Mutational analysis of a minibinder against ribosomal protein uL10

The target is large ribosomal subunit protein uL10 from Alphaproteobacteria.

Target sequence: MDRSQKQVLITGLQNELKEASTVVVSHYAGLTANEMTRLRKQVRESGAQAQIVKNRVAKLAFAGTAFEGLADMMKGPTIIVFSADAVAAAKVTHNFAKENDALQLVGGSLNGVTLDVNGVQALATMPSLDELRAKLIGTISAPAQRLAQYTSEPASKLARVCKAKGEAA

Starting binder sequence: SDYLQRQGQILLDKLESLRDAYRNNGLKMTEEQIQELESIMQELRDYLEEARKDPDLSREDARKTMQGFLFRYLQLKEEVMAAQ

Predicted structure:
Amino acid sequence: MDRSQKQVLITGLQNELKEASTVVVSHYAGLTANEMTRLRKQVRESGAQAQIVKNRVAKLAFAGTAFEGLADMMKGPTIIVFSADAVAAAKVTHNFAKENDALQLVGGSLNGVTLDVNGVQALATMPSLDELRAKLIGTISAPAQRLAQYTSEPASKLARVCKAKGEAA
Amino acid sequence: SDYLQRQGQILLDKLESLRDAYRNNGLKMTEEQIQELESIMQELRDYLEEARKDPDLSREDARKTMQGFLFRYLQLKEEVMAAQ
Repeated sequence: MDRSQKQVLITGLQNELKEASTVVVSHYAGLTANEMTRLRKQVRESGAQAQIVKNRVAKLAFAGTAFEGLADMMKGPTIIVFSADAVAAAKVTHNFAKENDALQLVGGSLNGVTLDVNGVQALATMPSLDELRAKLIGTISAPAQRLAQYTSEPASKLARVCKAKGEAA
Repeated sequence: SDYLQRQGQILLDKLESLRDAYRNNGLKMTEEQIQELESIMQELRDYLEEARKDPDLSREDARKTMQGFLFRYLQLKEEVMAAQ
């Protein structure tokens, strides 16, 4: 592998991570090919992406980004699962690891904060936006009235309201 | 360490973006939510300053503390967005 090929892989991973809020690192060494196929299917269905990369390429791709704290976790046979959604990557990886001991969580990162295994698990079990909205509707009608006040326009309207460059999902 | 300070600044930038959306772009927040936002920001700034001065701060303690700030931010943001 020459320097030019290595740089292409590094740049490619950096581009894929541009839209990511959450990255989860796991060890996959005990997974069979069938189990890996199931993991990749579940990851895709959750709106996340899974990628196996050489650890040195991943370390270099993380450098200078919000994910630079992950470099220390890139040891052994690792798979990264990442998503624009804050919880999707953590939830799918956690749920798969609960059913299959061969996938072992190592840690992760969300919005520039490095997470240990317990942090990834806590993120995976965090109430979703839909769950919070269901609780509010069940106790009062105010969220529904507020939604009627705000247009039903897509996420670009919410992005203007938040003016959040670092909240790209 | 330098990583902790950079992580802290990224989270402060996220909190500041939320506050700017409230002040300038019509995001609605309750008084309690505004107070929590400002409390997170101030406590995080104070923590990062203390961490800068403490050569004996363990990586594990720093990680747990930063996760605490992150989850307070996430919970606040989700509650604010759910109410829009």

All structures and changes in binding described here are computed, and none has been checked by experiment.

(1) The binder mutation p.Arg6Ile, in helix 1, is predicted to be deleterious relative to the starting design, which remains the baseline. Arg6 forms a salt bridge with target Glu68 that an uncharged isoleucine cannot make. Losing it is a plausible cause, although the mutant cannot be placed reliably on the target.

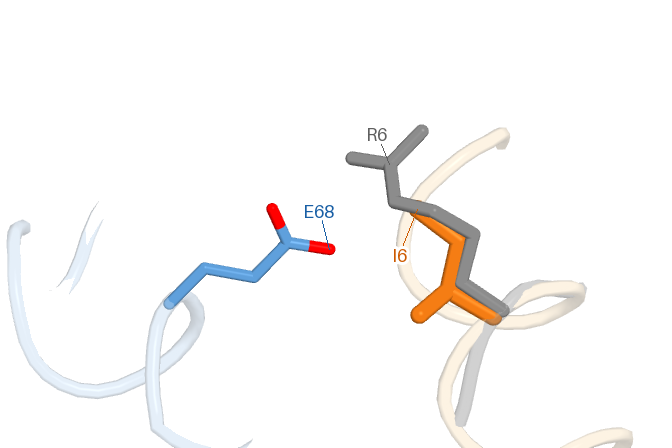
Binder p.Arg6Ile overlaid on the earlier pose, with the old side chain gray, the new one orange and target Glu68 blue. These views use one predicted model apiece and draw its polar contacts as dashes; some don't hold up in repeat predictions, and the text doesn't count them.

(2) Also in helix 1, p.Lys14Ser is predicted to be deleterious. Lys14 rests against target Asn111, which serine may be too short to reach, but the mutant's binding mode is uncertain. Lysine is kept.

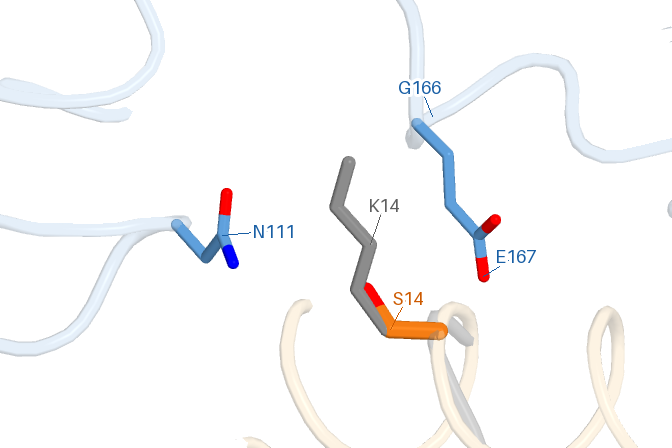
Binder p.Lys14Ser overlaid on the earlier pose, with target Asn111, Gly166 and Glu167.

(3) A beneficial effect is predicted for p.Tyr3Gln, near the start of helix 1. Tyrosine and glutamine both lie against target Glu68, and the binder shifts position, so the contacts alone do not explain the gain. This mutant becomes the baseline.

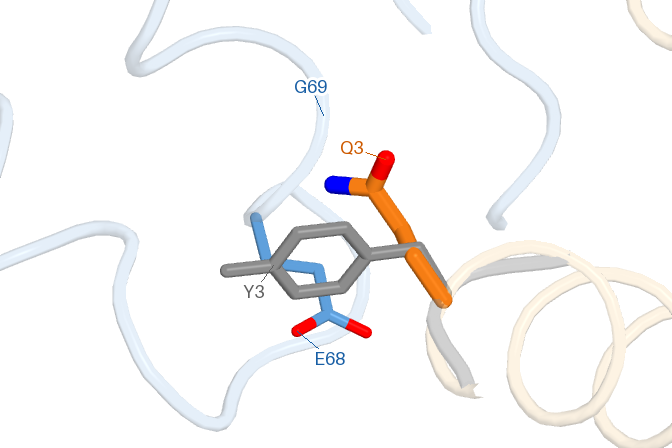
Binder p.Tyr3Gln with target Glu68 and Gly69, the old binder overlaid on the new pose.

(4) In helix 3, p.Arg63Met is predicted to be beneficial and is carried forward. Arg63 only grazes target Thr114 and Asp116, whereas methionine settles against both, suggesting that close packing matters more here than a positive charge. The binder also moves, bringing its Ala82 against target Arg133.

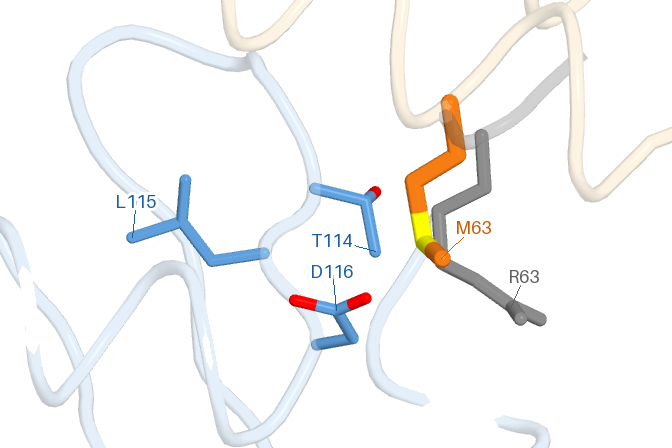
Binder p.Arg63Met with target Thr114, Leu115 and Asp116.

(5) The helix 3 mutation p.Leu74Ile is predicted to be deleterious. Leu74 contacts target Leu110 and Met126, while isoleucine, in a shifted pose, keeps only Leu110. Branching closer to the backbone probably fits this hydrophobic surface less well. A new hydrogen bond from binder Gln67 to target Asp116 does not compensate, and leucine stays.

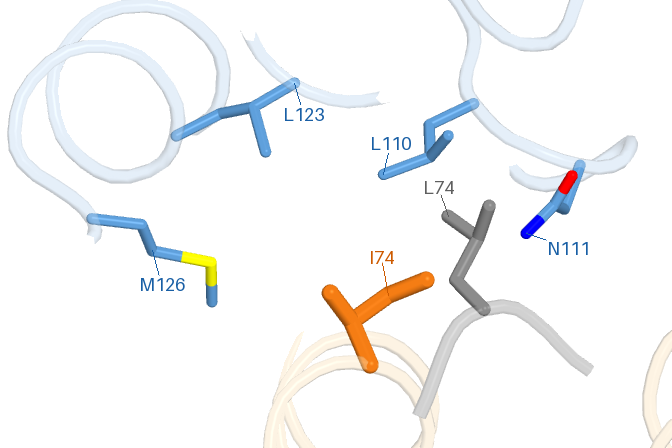
Binder p.Leu74Ile with target Leu110, Asn111, Leu123 and Met126.

(6) One helical turn away, p.Phe71Leu is predicted to be strongly deleterious. The Phe71 ring covers Gly119, Ala122 and Leu123 on a target helix, together with nearby Met126. Leucine loses Gly119 and only brushes the others, apparently lacking the breadth to cover this nonpolar patch.

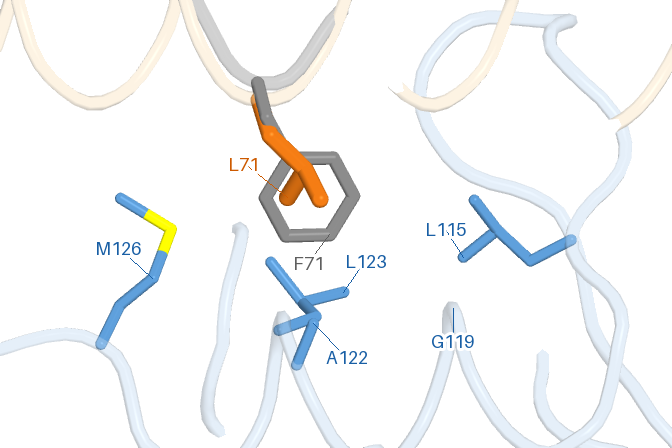
Binder p.Phe71Leu with target Leu115, Gly119, Ala122, Leu123 and Met126.

(7) The double mutant p.Arg6Glu + p.Glu78Pro is predicted to be strongly deleterious. Glu6 puts a like charge beside target Glu68 in place of the salt bridge. Pro78 gives up contact with target Leu132 and may distort helix 3. The pose changes, and binder Gln3 also leaves Glu68. The cost cannot be divided between the two mutations.

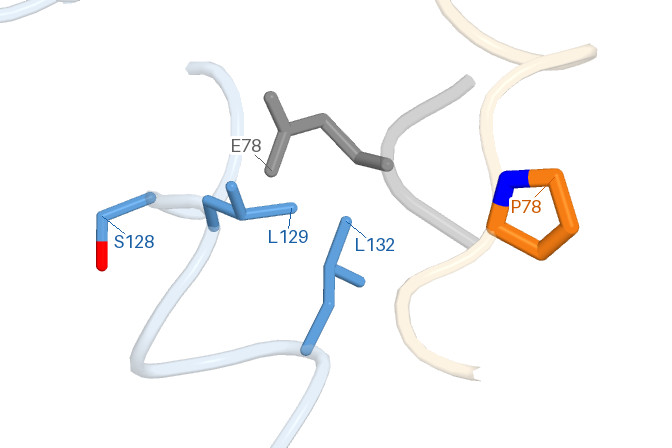
Binder p.Glu78Pro with target Ser128, Leu129 and Leu132.

(8) Near the end of helix 3, p.Met81Ile is predicted to be neutral and is not adopted. Met81 makes only glancing contact with target Leu129 and Arg133, and isoleucine has no stable partner. As the binder shifts, its Glu78 leaves target Leu132 and its Ala82 leaves Arg133, at no evident cost.

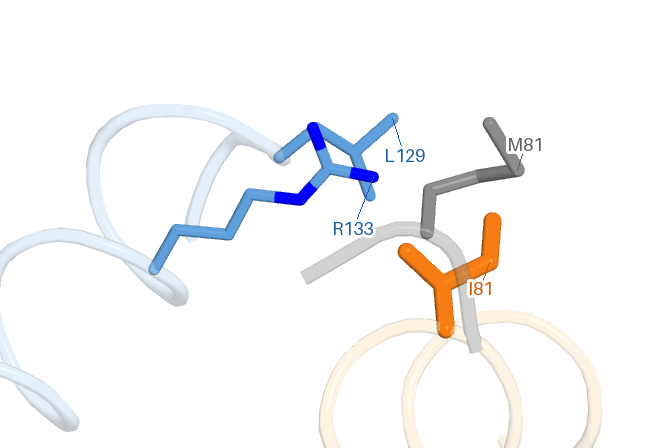
Binder p.Met81Ile with target Leu129 and Arg133.

(9) The prediction for p.Met81Glu is also neutral. Glutamate could in principle pair with target Arg133, but it makes no lasting contact. The light contacts of Met81 appear to contribute little, and the baseline is unchanged.

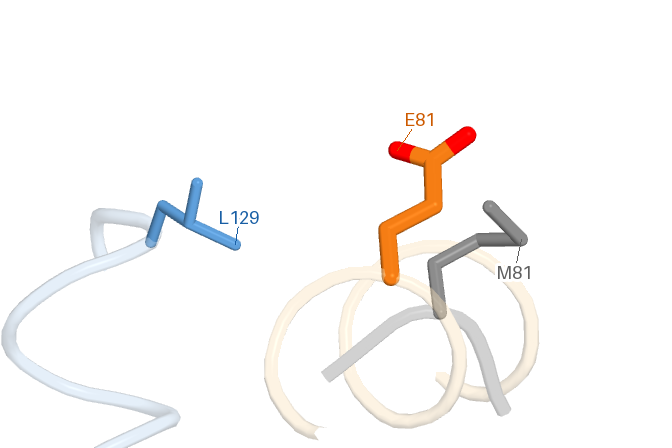
Binder p.Met81Glu with target Leu129.

(10) A strongly deleterious effect is predicted for p.Phe71Arg. Arginine maintains none of the ring's packing against target Gly119, Ala122, Leu123 and Met126. Its charged group is probably costly to bury against a patch that offers no countercharge.

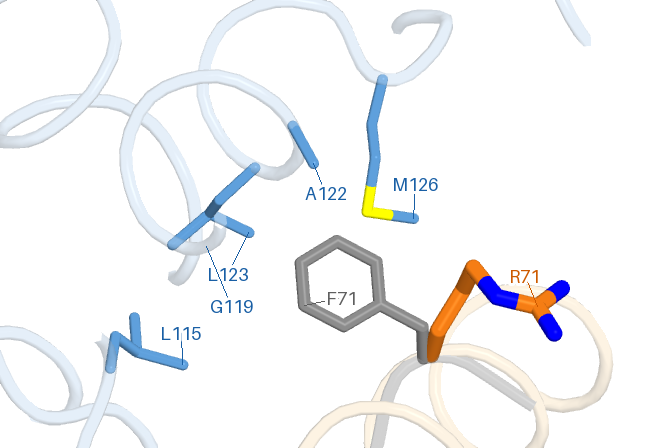
Binder p.Phe71Arg with target Leu115, Gly119, Ala122, Leu123 and Met126.

(11) The mutation p.Met81Trp is predicted to be neutral. Trp81 forms a backbone hydrogen bond with target Arg133, and binder Gln67 gains a hydrogen bond to target Asp116. Meanwhile, binder Glu78 and Ala82 lose contact with target Leu132 and Arg133, respectively. These changes may offset one another, and Met81 is kept.

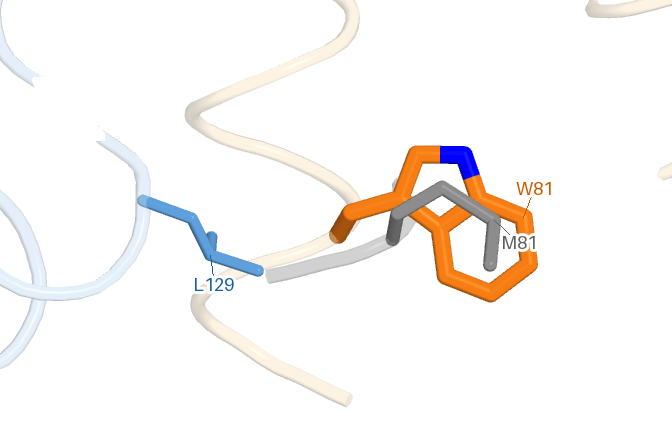
Binder p.Met81Trp with target Leu129.

(12) In helix 3, p.Met66Leu + p.Gln67Lys is predicted to be strongly deleterious. In the baseline, Met66 lies on target Val113, while Gln67 lies on target Leu115 and hydrogen-bonds to the backbone of Asp116. The pair may spoil the fit along this target strand, but the mutant has no reliable pose and neither mutation is tested alone.

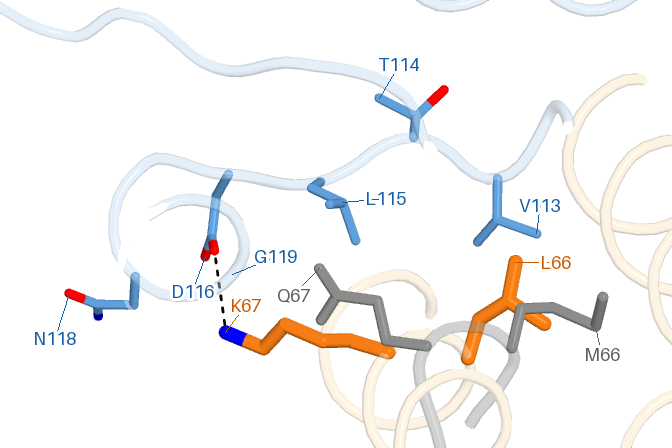
Binder p.Met66Leu + p.Gln67Lys with target Val113, Thr114, Leu115, Asp116, Asn118 and Gly119.

(13) For p.Phe71Met, the predicted effect is deleterious. Of the target patch under the ring, methionine retains only Leu123. The penalty is smaller than with leucine or arginine, consistent with a flexible nonpolar chain replacing part of the packing that a broad aromatic face provides. Phe71 stays.

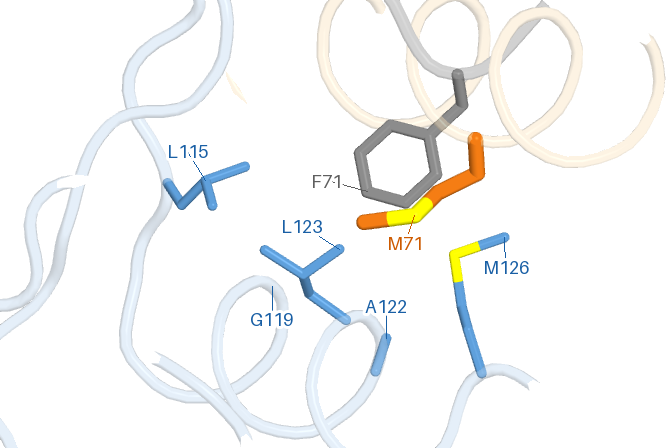
Binder p.Phe71Met with target Leu115, Gly119, Ala122, Leu123 and Met126.

(14) The helix 3 pair p.Glu78Asp + p.Glu79Arg is predicted to be strongly deleterious. Glu78 rests on target Leu132, which Glu79 only skims. The shorter, less helix-friendly aspartate or the charge reversal at position 79 could be responsible, but the modelled complex is too uncertain to tell.

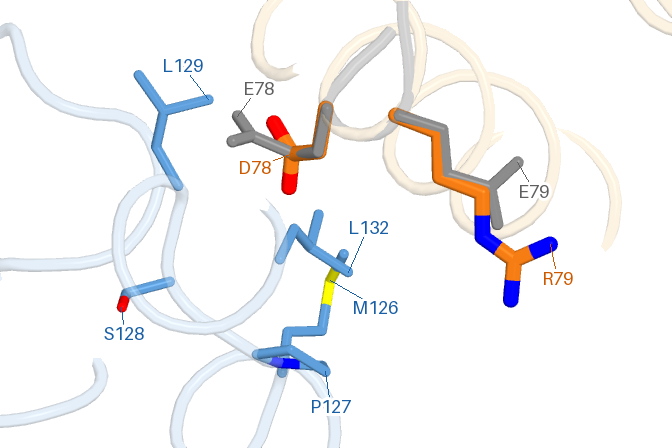
Binder p.Glu78Asp + p.Glu79Arg overlaid on the earlier pose, with target Met126, Pro127, Ser128, Leu129 and Leu132.

(15) Close to the binder's C-terminus, p.Ala82Leu is predicted to be neutral and is not retained. Ala82 sits against target Leu132 and Arg133, whereas the larger leucine holds neither. The binder shifts and its Glu78 also leaves Leu132, suggesting that these particular contacts are dispensable.

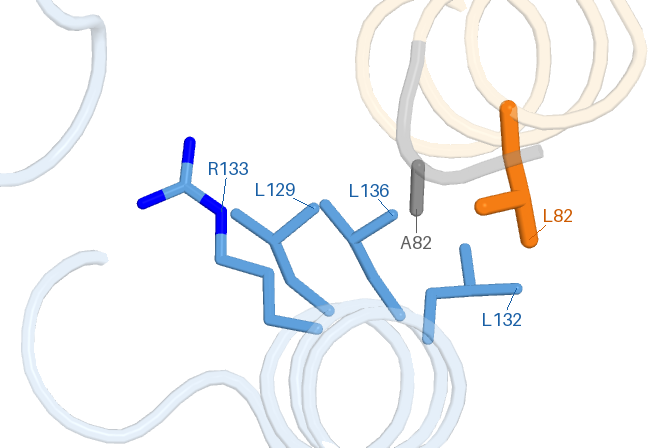
Binder p.Ala82Leu with target Leu129, Leu132, Arg133 and Leu136.

(16) The mutation p.Glu78Met is predicted to be beneficial and joins the baseline. Where glutamate contacts only target Leu132, methionine reaches Ser128 and Leu129 as well. A long nonpolar chain probably suits these leucines better than a carboxylate does. Binder Gln67 also gains a hydrogen bond to target Asp116.

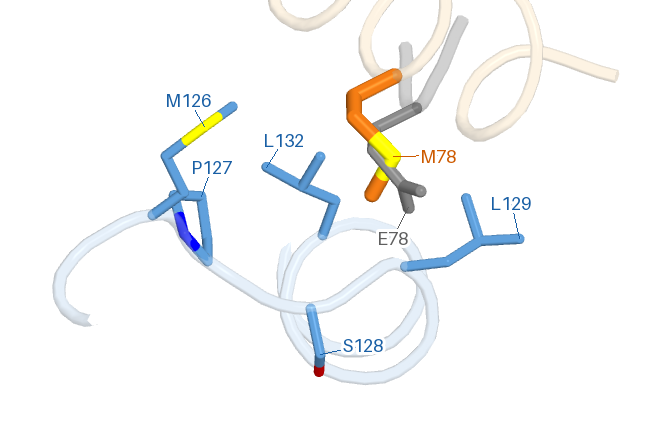
Binder p.Glu78Met with target Met126, Pro127, Ser128, Leu129 and Leu132.

(17) In helix 1, p.Gln7Ser + p.Leu11Phe is predicted to be beneficial, and both mutations are kept. Gln7 contacts target Gly112 and hydrogen-bonds to Thr114, whereas Ser7 bonds to the Gly112 backbone. Leu11 scarcely reaches target Asn111 and Val113, but Phe11 packs against Val113. The pose adjusts, and binder Ile10 loses contact with Gly112. The new hydrogen bond, the added hydrophobic packing or both may account for the gain.

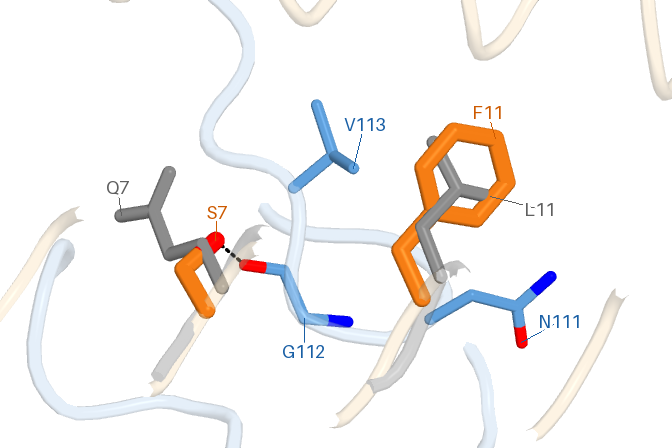
Binder p.Gln7Ser + p.Leu11Phe with target Asn111, Gly112 and Val113, the old binder overlaid on the new pose.

The best design is mutant 17's p.Tyr3Gln + p.Gln7Ser + p.Leu11Phe + p.Arg63Met + p.Glu78Met up to this point, and it serves as the baseline.

(18) The combination p.Ile40Leu + p.Leu74Phe is predicted to be strongly deleterious. Position 40, in helix 2, has no persistent target contact with either residue. Phe74 keeps target Met126 but trades Leu110 for Ala86 and Val87, and binder Gln67 loses its hydrogen bond to target Asp116. The ring may be too bulky for this site, although an effect of Leu40 on the binder's fold cannot be excluded.

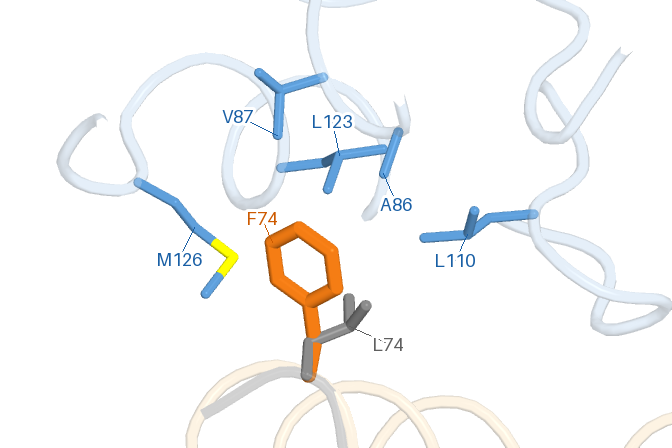
Binder p.Leu74Phe with target Ala86, Val87, Leu110, Leu123 and Met126.

Mutant 17 is the best design overall. Its interface is modelled with confidence, and it is predicted to bind far better than the starting design.

Final binder sequence: SDQLQRSGQIFLDKLESLRDAYRNNGLKMTEEQIQELESIMQELRDYLEEARKDPDLSREDAMKTMQGFLFRYLQLKMEVMAAQ

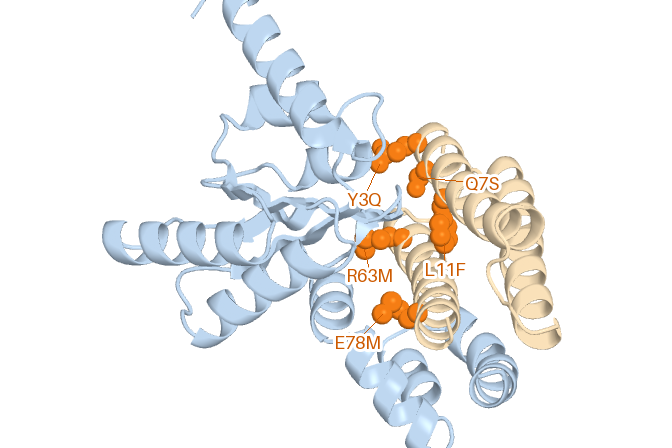
The final complex, with the target pale blue, the binder pale orange and side chains that differ from the start as orange spheres.

Against this target, the predictions favor a closely fitted hydrophobic face on binder helix 3. Its center is an aromatic Phe71 over target Gly119, Ala122, Leu123 and Met126, with Leu74 spanning target Leu110 and Met126. Methionine is preferred to the original charged residues at position 63, against target Thr114 and Asp116, and at position 78, against target Leu129 and Leu132. Binder Met66 and Gln67, tested only together, are best kept along target Val113 to Asp116.

On helix 1, the predictions favor Gln3 and a positively charged Arg6 beside target Glu68, and the long Lys14 beside target Asn111. They also favor a small polar Ser7 combined with an aromatic Phe11 at target Gly112 and Val113.

The predictions disfavor removing the Arg6 salt bridge, shortening Lys14 to serine, replacing the Phe71 ring with an aliphatic or charged chain, and reshaping Leu74. Proline and aspartate at position 78 are also suspect, although each appears only in a double mutant. The substitutions tried at binder positions 81 and 82 make little predicted difference.